# Antibody substitutions against a bacterial ferredoxin-like subunit

The target is the ferredoxin-like, 4Fe-4S binding delta subunit of a bacterial 2-oxoglutarate/2-oxoacid ferredoxin oxidoreductase.

Target sequence: MGKPKLKQHHINRDWCKGCGICVEFCPKNVLELDSRDKVTAVRPQDCICCKLCELRCPDLAIEIEIEE

Starting antibody Fv, numbered sequentially along each chain: VH: EVQLLESGGGLVQPGGSLRLSCAASGFTYDIATISWVRQAPGKGLEWVSSIRLIVGITYYADSVKGRFTISRDNSKNTLYLQMNSLRAEDTAVYYCARTLYGRGVRTNAFDVWGQGTTVTVSS VL: QAVLTQPASLSASPGASASLTCTLRSGFNVDDNWIYWYQQKPGSPPQYLLRYLEDSKKQQGSGVPSRFSGSKDASANAGILLISGLQSEDEADYYCMIRQHSVRVFGGGTKLTVL

Backbone model:
């Protein structure tokens, strides 16, 4: 019985408008906005694969890829 | 109309403690971060601490880490800054300020500021 | 070594323009940073003016007159706040800011005198 394991976040920087919703909803503080207001995964090892970031992004700029 | 009102400032000796309050009114508990920003007499602005209201994650400037704690009353529109082991360089006007997140005209800046409360650390 | 450097003071005449600079330290690139600007009048809290990344990505604060605008001088690694048509009410302290993830860093501020 394995937990889902994050492979990576897929971030489209051109689509990201820097609204910060994904950052505010991340319960593990995995995401931050960089100096250009683009989301980045700064602590991906803490991700619990909850998918809140991809589900809440109004610009479809972030998705997660889960390993088997 | 969003308003922030700081209180709890005063005179304290070095090594002492104070708790500041930031009362928020005029907004729902939406996607926001509340920050403390201070300004020493005749000096510029310095960011001190932030709290993200949805998940409660906190951030601190290196100059206050380990001495100051930002927190929130779960049932109230009030944020706190607990300041321990106060030093003369902590003397400043302390402002609370808001950052909203979300689409539209959100700025990711400090778009609402309180009037400030004064902390003086002196023997 | 301050991250953001602003001149301590600047004077300009009513009706003229003022150009306030905010220079980033070596190791930071102005092209990679939103530059935020705040105005503070004596006895009052700061007020958000605007932020600027590039001409197609900028934002004016609510109620801020269009005579306030942002730009950058990449060769000087600096953000610029331009105030045109100066009025006596523009006499204030002006602060720039950048954001590095969760950390906010302010410049030292420029006192603008309108005489």
């Amino acid at each position: 019985m394995g937990k889902p394991k994050l492979k990576q976040h897929h971030i489209n920087r051109d689509w990201c408008k820097g609204c910060g919703i994904c950052v505010e909803f991340c319960p593990k503080n995995v995401l931050e906005l960089d100096s250009r207001d683009k989301v980045t995964a700064v602590r991906p090892q803490d991700c619990i694969c909850c998918k809140l970031c991809e589900l809440r992004c109004p610009d479809l700029a972030i998705e997660i890829e889960i390993e088997e | 109309e969003v308003q922030l009102l700081e209180s709890g400032g005063g005179l304290v000796q070095p090594g002492g403690s104070l708790r500041l309050s930031c009362a928020a009114s005029g907004f729902t508990y939406d996607i926001a971060t509340i920050s403390w920003v201070r300004q020493a007499p005749g000096k510029g602005l310095e960011w001190v601490s932030s709290i993200r209201l949805i998940v409660g994650i906190t951030y601190y400037a290196d100059s206050v880490k380990g001495r100051f704690t930002i927190s929130r009353d779960n049932s109230k529109n009030t944020l706190y800054l607990q300041m321990n082991s106060l030093r003369a360089e902590d003397t400043a006007v302390y402002y609370c300020a808001r950052t909203l997140y979300g689409r539209g005209v959100r700025t990711n800046a400090f778009d609402v500021w309180g009037q400030g409360t004064t902390v003086t650390v002196s023997s | 070594q301050a991250v953001l450097t602003q001149p301590a003071s600047l004077s300009a005449s009513p009706g003229a323009s003022a150009s306030l600079t905010c220079t980033l330290r070596s190791g930071f690139n102005v092209d990679d940073n939103w530059i935020y600007w705040y105005q503070q009048k004596p006895g009052s809290p700061p007020q958000y003016l605007l932020r600027y990344l590039e001409d197609s990505k900028k934002q004016q604060g609510s109620g801020v007159p269009s005579r306030f605008s942002g730009s950058k001088d990449a060769s000087a690694n600096a953000g610029i706040l331009l105030i045109s048509g100066l009025q006596s009410e523009d006499e204030a302290d002006y602060y720039c800011m950048i954001r590095q993830h969760s950390v906010r860093v302010f410049g030292g501020g420029t006192k603008l005198t309108v005489l």

All structures and outcomes here are computed predictions, untested by experiment.

## The CDR3 loops and CDR-L1

The first candidate combines heavy-chain G102W + light-chain D32W. Both original residues hydrogen-bond through their backbones, the CDR-H3 glycine to target C19 and the CDR-L1 aspartate to target S35. Predicted affinity falls relative to the starting design, which serves as the reference until a candidate beats it. The antibody can no longer be placed reliably. Tryptophan may crowd these close approaches, but neither substitution can be blamed alone.

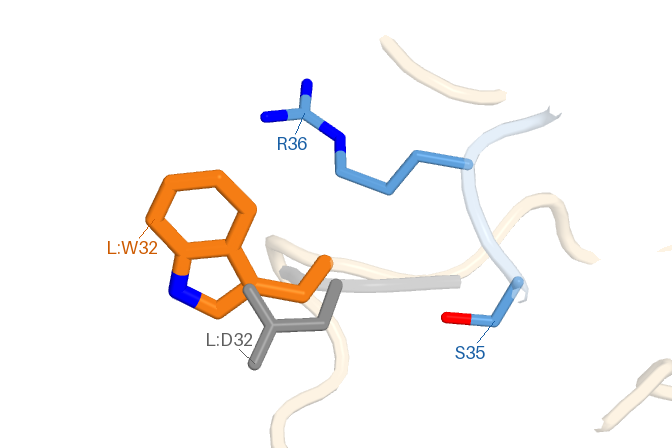
Light-chain D32W beside target S35 and R36, with the old side chain gray, the new one orange and target residues blue. Here and below, any dashes link polar atoms that lie close in one sampled model; the description keeps to bonds found in a majority of the models.

Heavy-chain R103Y replaces a CDR-H3 arginine that rests against target P58. Predicted affinity hardly moves, so the reference stays. The tyrosine keeps that contact and also touches and hydrogen-bonds to target D59, additions that bring no evident benefit.

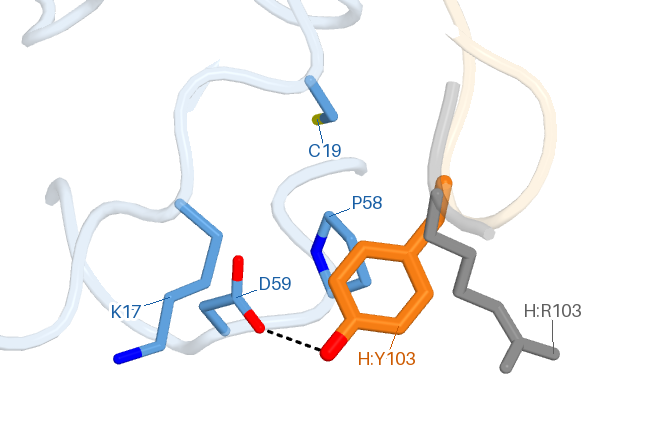
Heavy-chain R103Y with target K17, C19, P58 and D59.

In CDR-L3, light-chain R99F changes an arginine that lies against target L33, hydrogen-bonds to the backbone of L33 and D34, and forms a salt bridge with D37. The result is a large predicted loss, and the modelled complex becomes uncertain. Phenylalanine offers neither charge nor side-chain hydrogen bonds, so it probably leaves this polar patch unsatisfied.

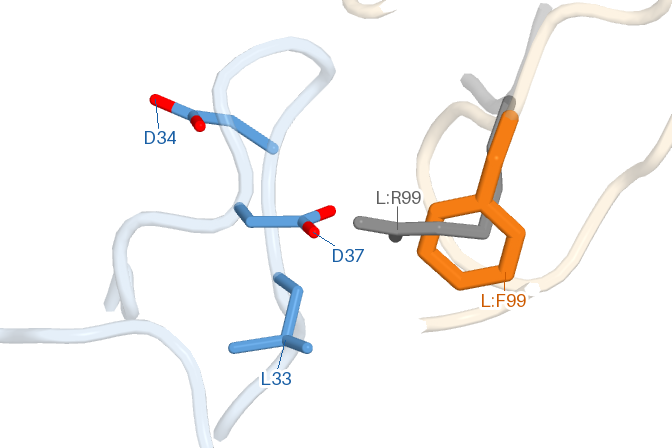
Light-chain R99F near target L33, D34 and D37.

Heavy-chain Y101I swaps out the CDR-H3 ring covering target C19, G20 and E24. Predicted affinity holds level, and tyrosine stays. Isoleucine reaches only target G20, and heavy-chain I31 loses touch with target I21. Meanwhile, heavy-chain L53 and I54 gain backbone hydrogen bonds to target E24, which may offset the lost packing.

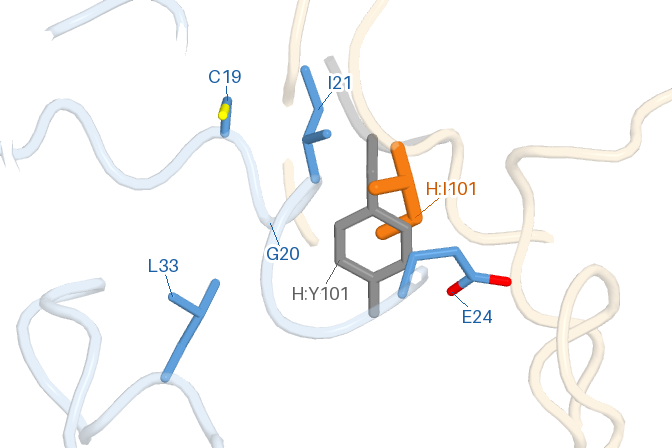
Heavy-chain Y101I beside target C19, G20, I21 and E24.

## The light chain around target R36

Light-chain W34Y alters a CDR-L1 tryptophan that sits against target R36 and D37, hydrogen-bonds to the R36 backbone, and pairs its own backbone with that of S35. The prediction is essentially unchanged, and the reference stands. Tyrosine preserves everything but the bond to target R36, suggesting that aromatic packing and backbone pairing suffice here.

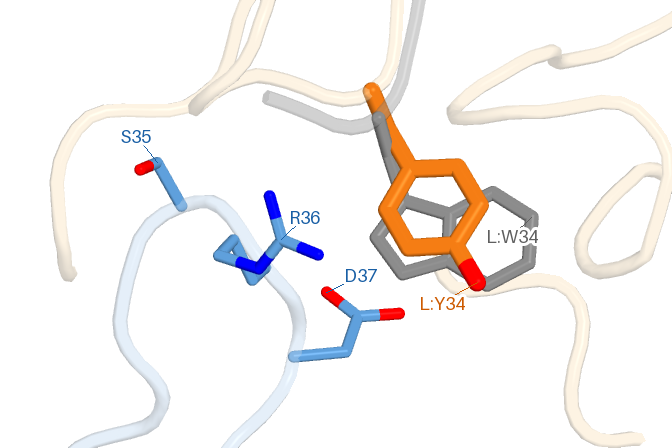
Light-chain W34Y with target S35, R36 and D37.

Light-chain L53E puts an acid in place of a CDR-L2 leucine that leans on target R36. This gives a predicted loss, with no dependable structure to explain it. Glutamate might seem a natural partner for arginine, but light-chain E54 already supplies that salt bridge. A second acid may repel the first while sacrificing nonpolar contact.

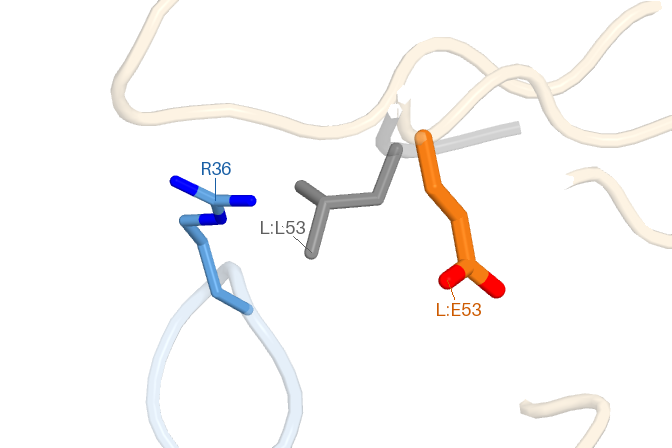
Light-chain L53E next to target R36.

## The heavy chain at target E24

In CDR-H1, heavy-chain T33R replaces a threonine that hydrogen-bonds to E24 on a target helix. Predicted affinity rises, and this candidate becomes the reference. The arginine lies along target E24 and forms a salt bridge with it. Pairing opposite charges probably outweighs the packing lost between heavy-chain R52 and target V23.

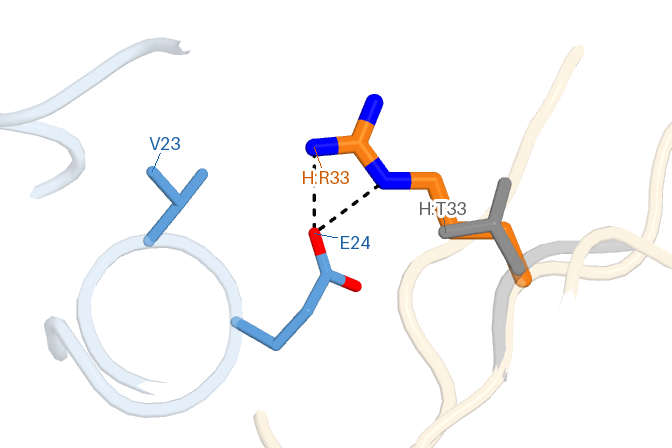
Heavy-chain T33R beside target V23 and E24.

Heavy-chain R33G then removes the side chain paired with target E24. Predicted affinity falls. Glycine makes no lasting target contact, while heavy-chain R52 regains target V23 but loses a hydrogen bond to the C26 backbone. The result supports the value of the salt bridge, and arginine is retained.

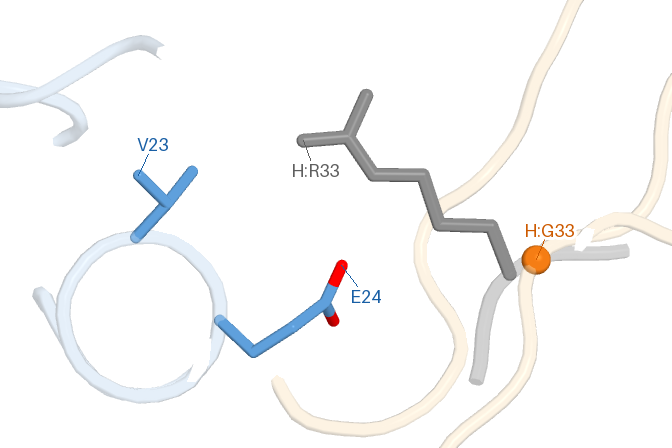
Heavy-chain R33G beside target V23 and E24.

Heavy-chain Y101N revisits the tyrosine, which now touches target G20 and E24. A predicted loss follows. Asparagine still meets target G20 and hydrogen-bonds to E24, and heavy-chain R52 gains polar contacts with target E24 and N29. Since isoleucine is tolerated in the earlier reference, nonpolar bulk may matter more here than extra hydrogen bonds, which must compete with water.

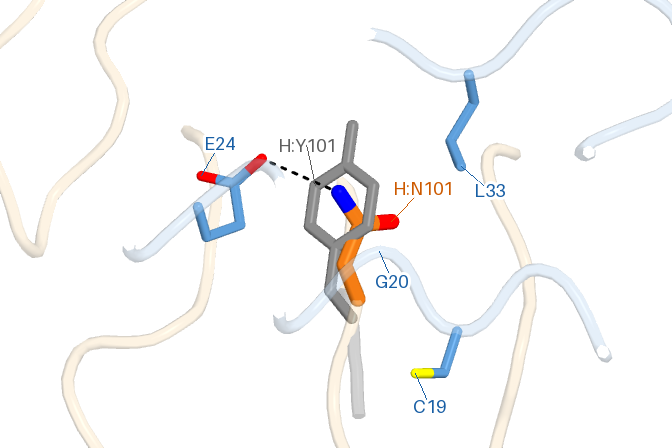
Heavy-chain Y101N near target C19, G20 and E24.

## The light chain along target L33 to D37

Light-chain R99M exchanges the arginine that holds the backbone of target L33 and D34 and pairs with D37. Predicted affinity drops. Methionine only grazes target S35, and a new salt bridge between heavy-chain R103 and target D59 does not compensate. As with phenylalanine, the missing charge and hydrogen-bond donors are the likely cause.

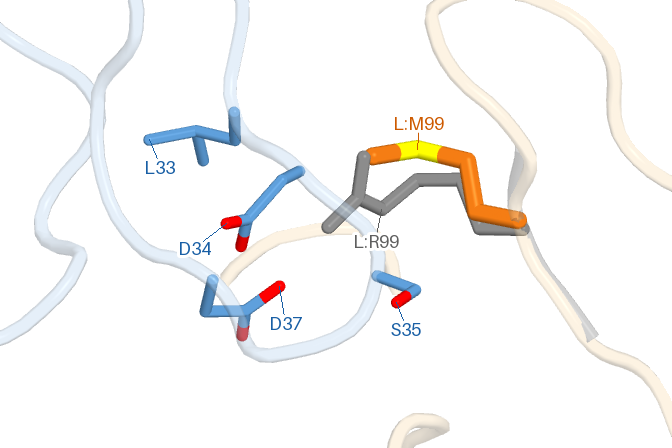
Light-chain R99M with target L33, D34, S35 and D37.

Light-chain L53I moves the branch point of the side chain resting on target R36. There is no appreciable predicted change, so leucine remains. Isoleucine makes the same contact. Set beside the glutamate result, this suggests that nonpolar character counts for more than exact shape.

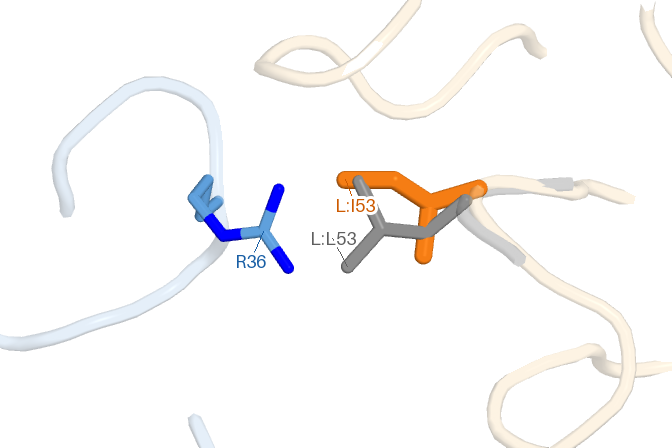
Light-chain L53I next to target R36.

## The heavy chain at target P58 and F25

Heavy-chain R103F places an aromatic ring where arginine meets target P58. Predicted affinity is about the same, and the substitution is set aside. Phenylalanine touches both I21 and P58 on the target, but this wider nonpolar contact appears to add little.

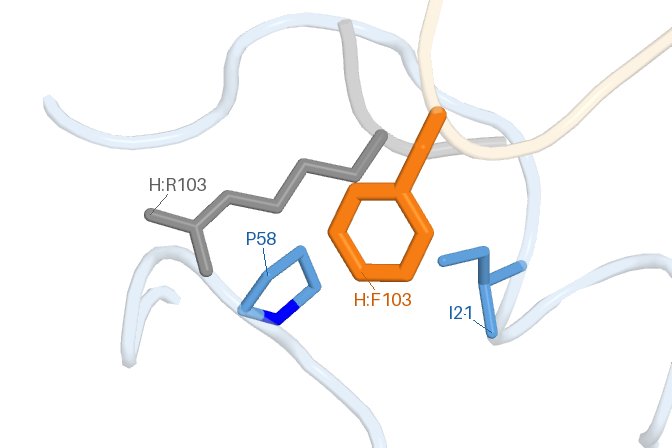
Heavy-chain R103F near target I21 and P58.

In CDR-H2, heavy-chain V55T trades a methyl group for a hydroxyl on a residue touching target F25. The candidate shows a predicted gain and takes over as the reference. Threonine keeps the contact, and heavy-chain R52 gains a hydrogen bond to target N29. The more polar side chain may subtly settle the loop, though its own contacts do not explain the gain.

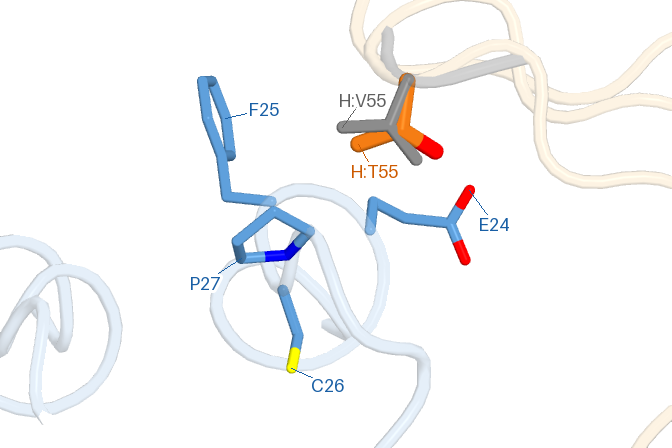
Heavy-chain V55T with target E24, F25, C26 and P27.

Heavy-chain R103S sharply shortens the side chain lying against target P58. Predicted affinity stays level, leaving the reference in place. Even serine reaches the proline, although heavy-chain R106 loses contact with target C19. Size and charge both seem negotiable at heavy-chain position 103.

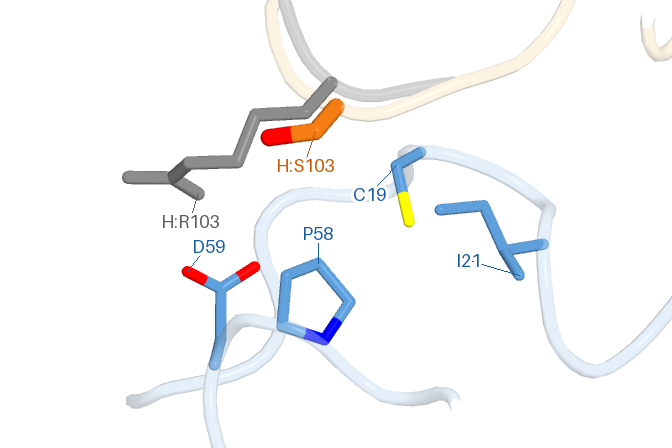
Heavy-chain R103S beside target C19, I21, P58 and D59.

## CDR-H3 and the CDR2 loops

Heavy-chain G102L + light-chain E54L changes both the glycine bonded to the backbone of target C19 and the glutamate paired with target R36. Predicted affinity falls steeply. Neither leucine keeps a stable target contact, and light-chain K57 is no longer near the like-charged target R36. Losing the backbone bond, the salt bridge or both could be responsible, as the effects are not separated.

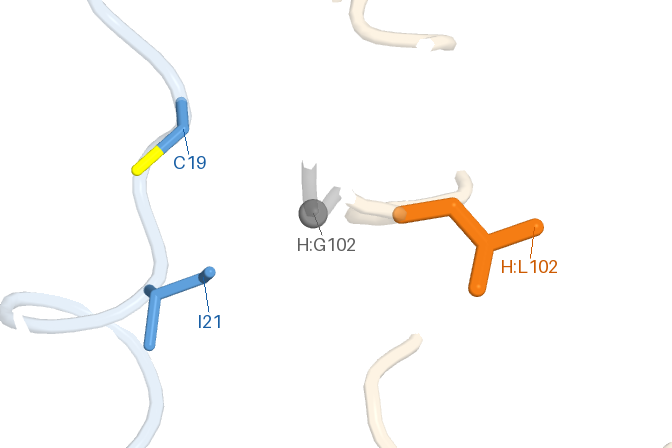
Heavy-chain G102L near target C19 and I21.

Heavy-chain R106N shortens a CDR-H3 residue that contacts target C19. This brings a predicted gain and a new reference. Asparagine retains that contact and adds a hydrogen bond to the backbone of target G18, while heavy-chain R103 gains packing against target D59. A compact amide probably suits the exposed backbone of this target loop better than a long, flexible arginine.

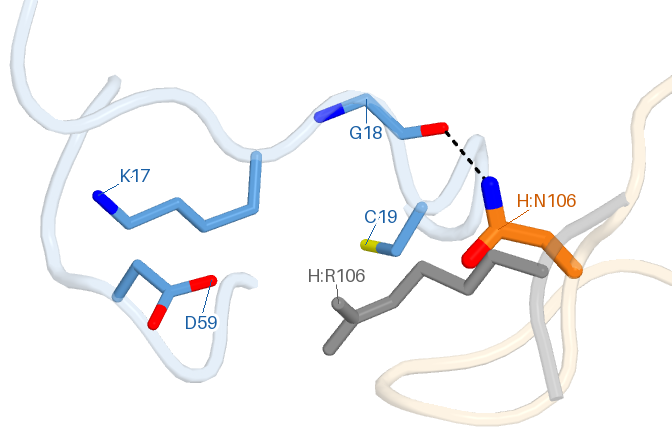
Heavy-chain R106N with target K17, G18, C19 and D59.

Heavy-chain R52Q + R103Y replaces two arginines. The first, in CDR-H2, touches target V23 and E24 and hydrogen-bonds to N29 and the V23 backbone. The second touches target P58 and forms a salt bridge with D59. Predicted affinity rises, and both substitutions enter the reference.

Glutamine contacts and hydrogen-bonds to target E24, tyrosine keeps only P58, and light-chain H101 gains contact with target D34. Heavy-chain R103Y alone is neutral in the starting design, which hints at a role for glutamine, but the background has changed and the gain can only be assigned to the pair.

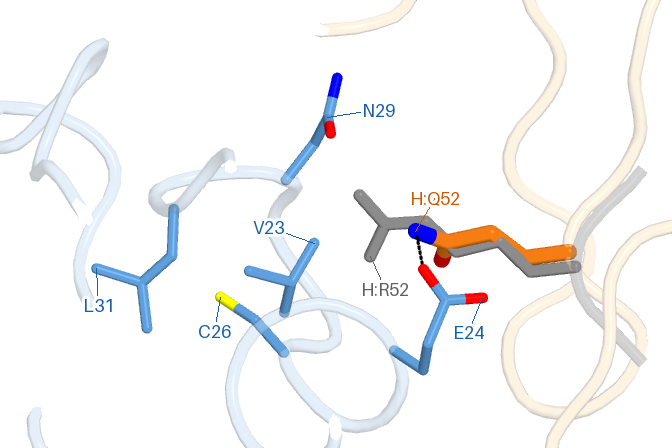
Heavy-chain R52Q beside target V23, E24, C26 and N29.

Heavy-chain N106F puts a ring in place of the amide that touches target C19 and bonds to the G18 backbone. The outcome is a predicted loss. Phenylalanine lies against both residues but cannot make the side-chain hydrogen bond, which again points to that bond as asparagine's advantage.

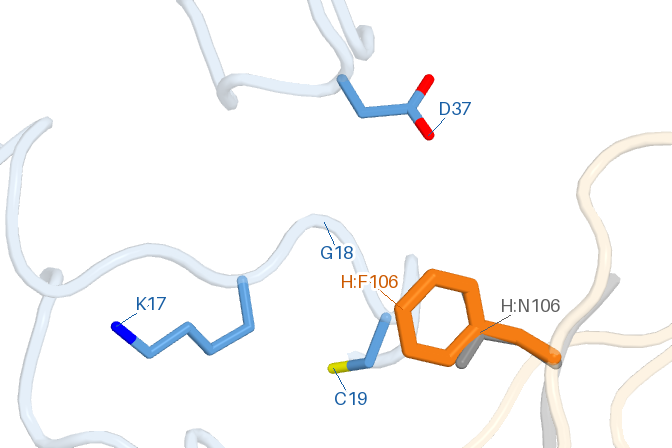
Heavy-chain N106F near target K17, G18, C19 and D37.

## The whole interface

The best design overall carries heavy-chain T33R + R52Q + V55T + R103Y + R106N, with the light chain unchanged. It shows a large predicted gain over the start, and its interface is modelled with confidence.

Its sequence: VH: EVQLLESGGGLVQPGGSLRLSCAASGFTYDIARISWVRQAPGKGLEWVSSIQLITGITYYADSVKGRFTISRDNSKNTLYLQMNSLRAEDTAVYYCARTLYGYGVNTNAFDVWGQGTTVTVSS VL: QAVLTQPASLSASPGASASLTCTLRSGFNVDDNWIYWYQQKPGSPPQYLLRYLEDSKKQQGSGVPSRFSGSKDASANAGILLISGLQSEDEADYYCMIRQHSVRVFGGGTKLTVL

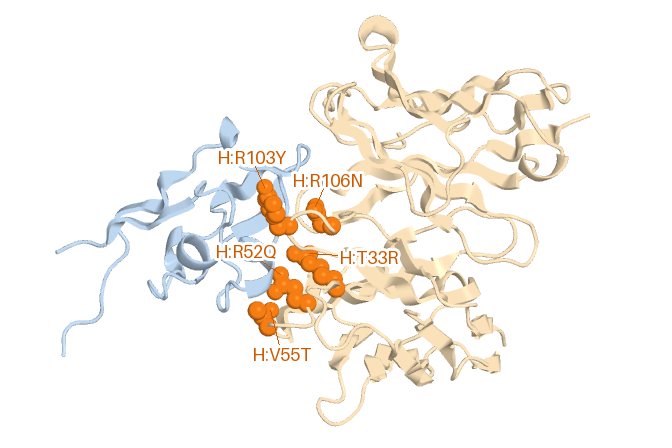
The final complex, with the target pale blue, the antibody pale orange and side chains that differ from the start as orange spheres.

At the target helix bearing E24 and F25, the predictions favor arginine at heavy-chain 33 to pair with the acid, threonine at 55, and nonpolar bulk rather than a small amide at 101. Heavy-chain glutamine 52 is favored together with tyrosine 103, a position that otherwise accepts varied side chains.

At target G18 and C19, they favor hydrogen bonds to the backbone, with asparagine at heavy-chain 106 preferred over arginine or phenylalanine. Keeping heavy-chain G102 looks prudent, although its bulky replacements appear only in paired substitutions.

Along target L33 to D37, they favor arginine at light-chain 99, a branched nonpolar residue at 53 and probably the acid at 54, while either tryptophan or tyrosine serves at 34. The clearest things to avoid, by these predictions, are removing the arginines that pair with target E24 and D37, and trading nonpolar packing for a polar group merely because a partner lies nearby.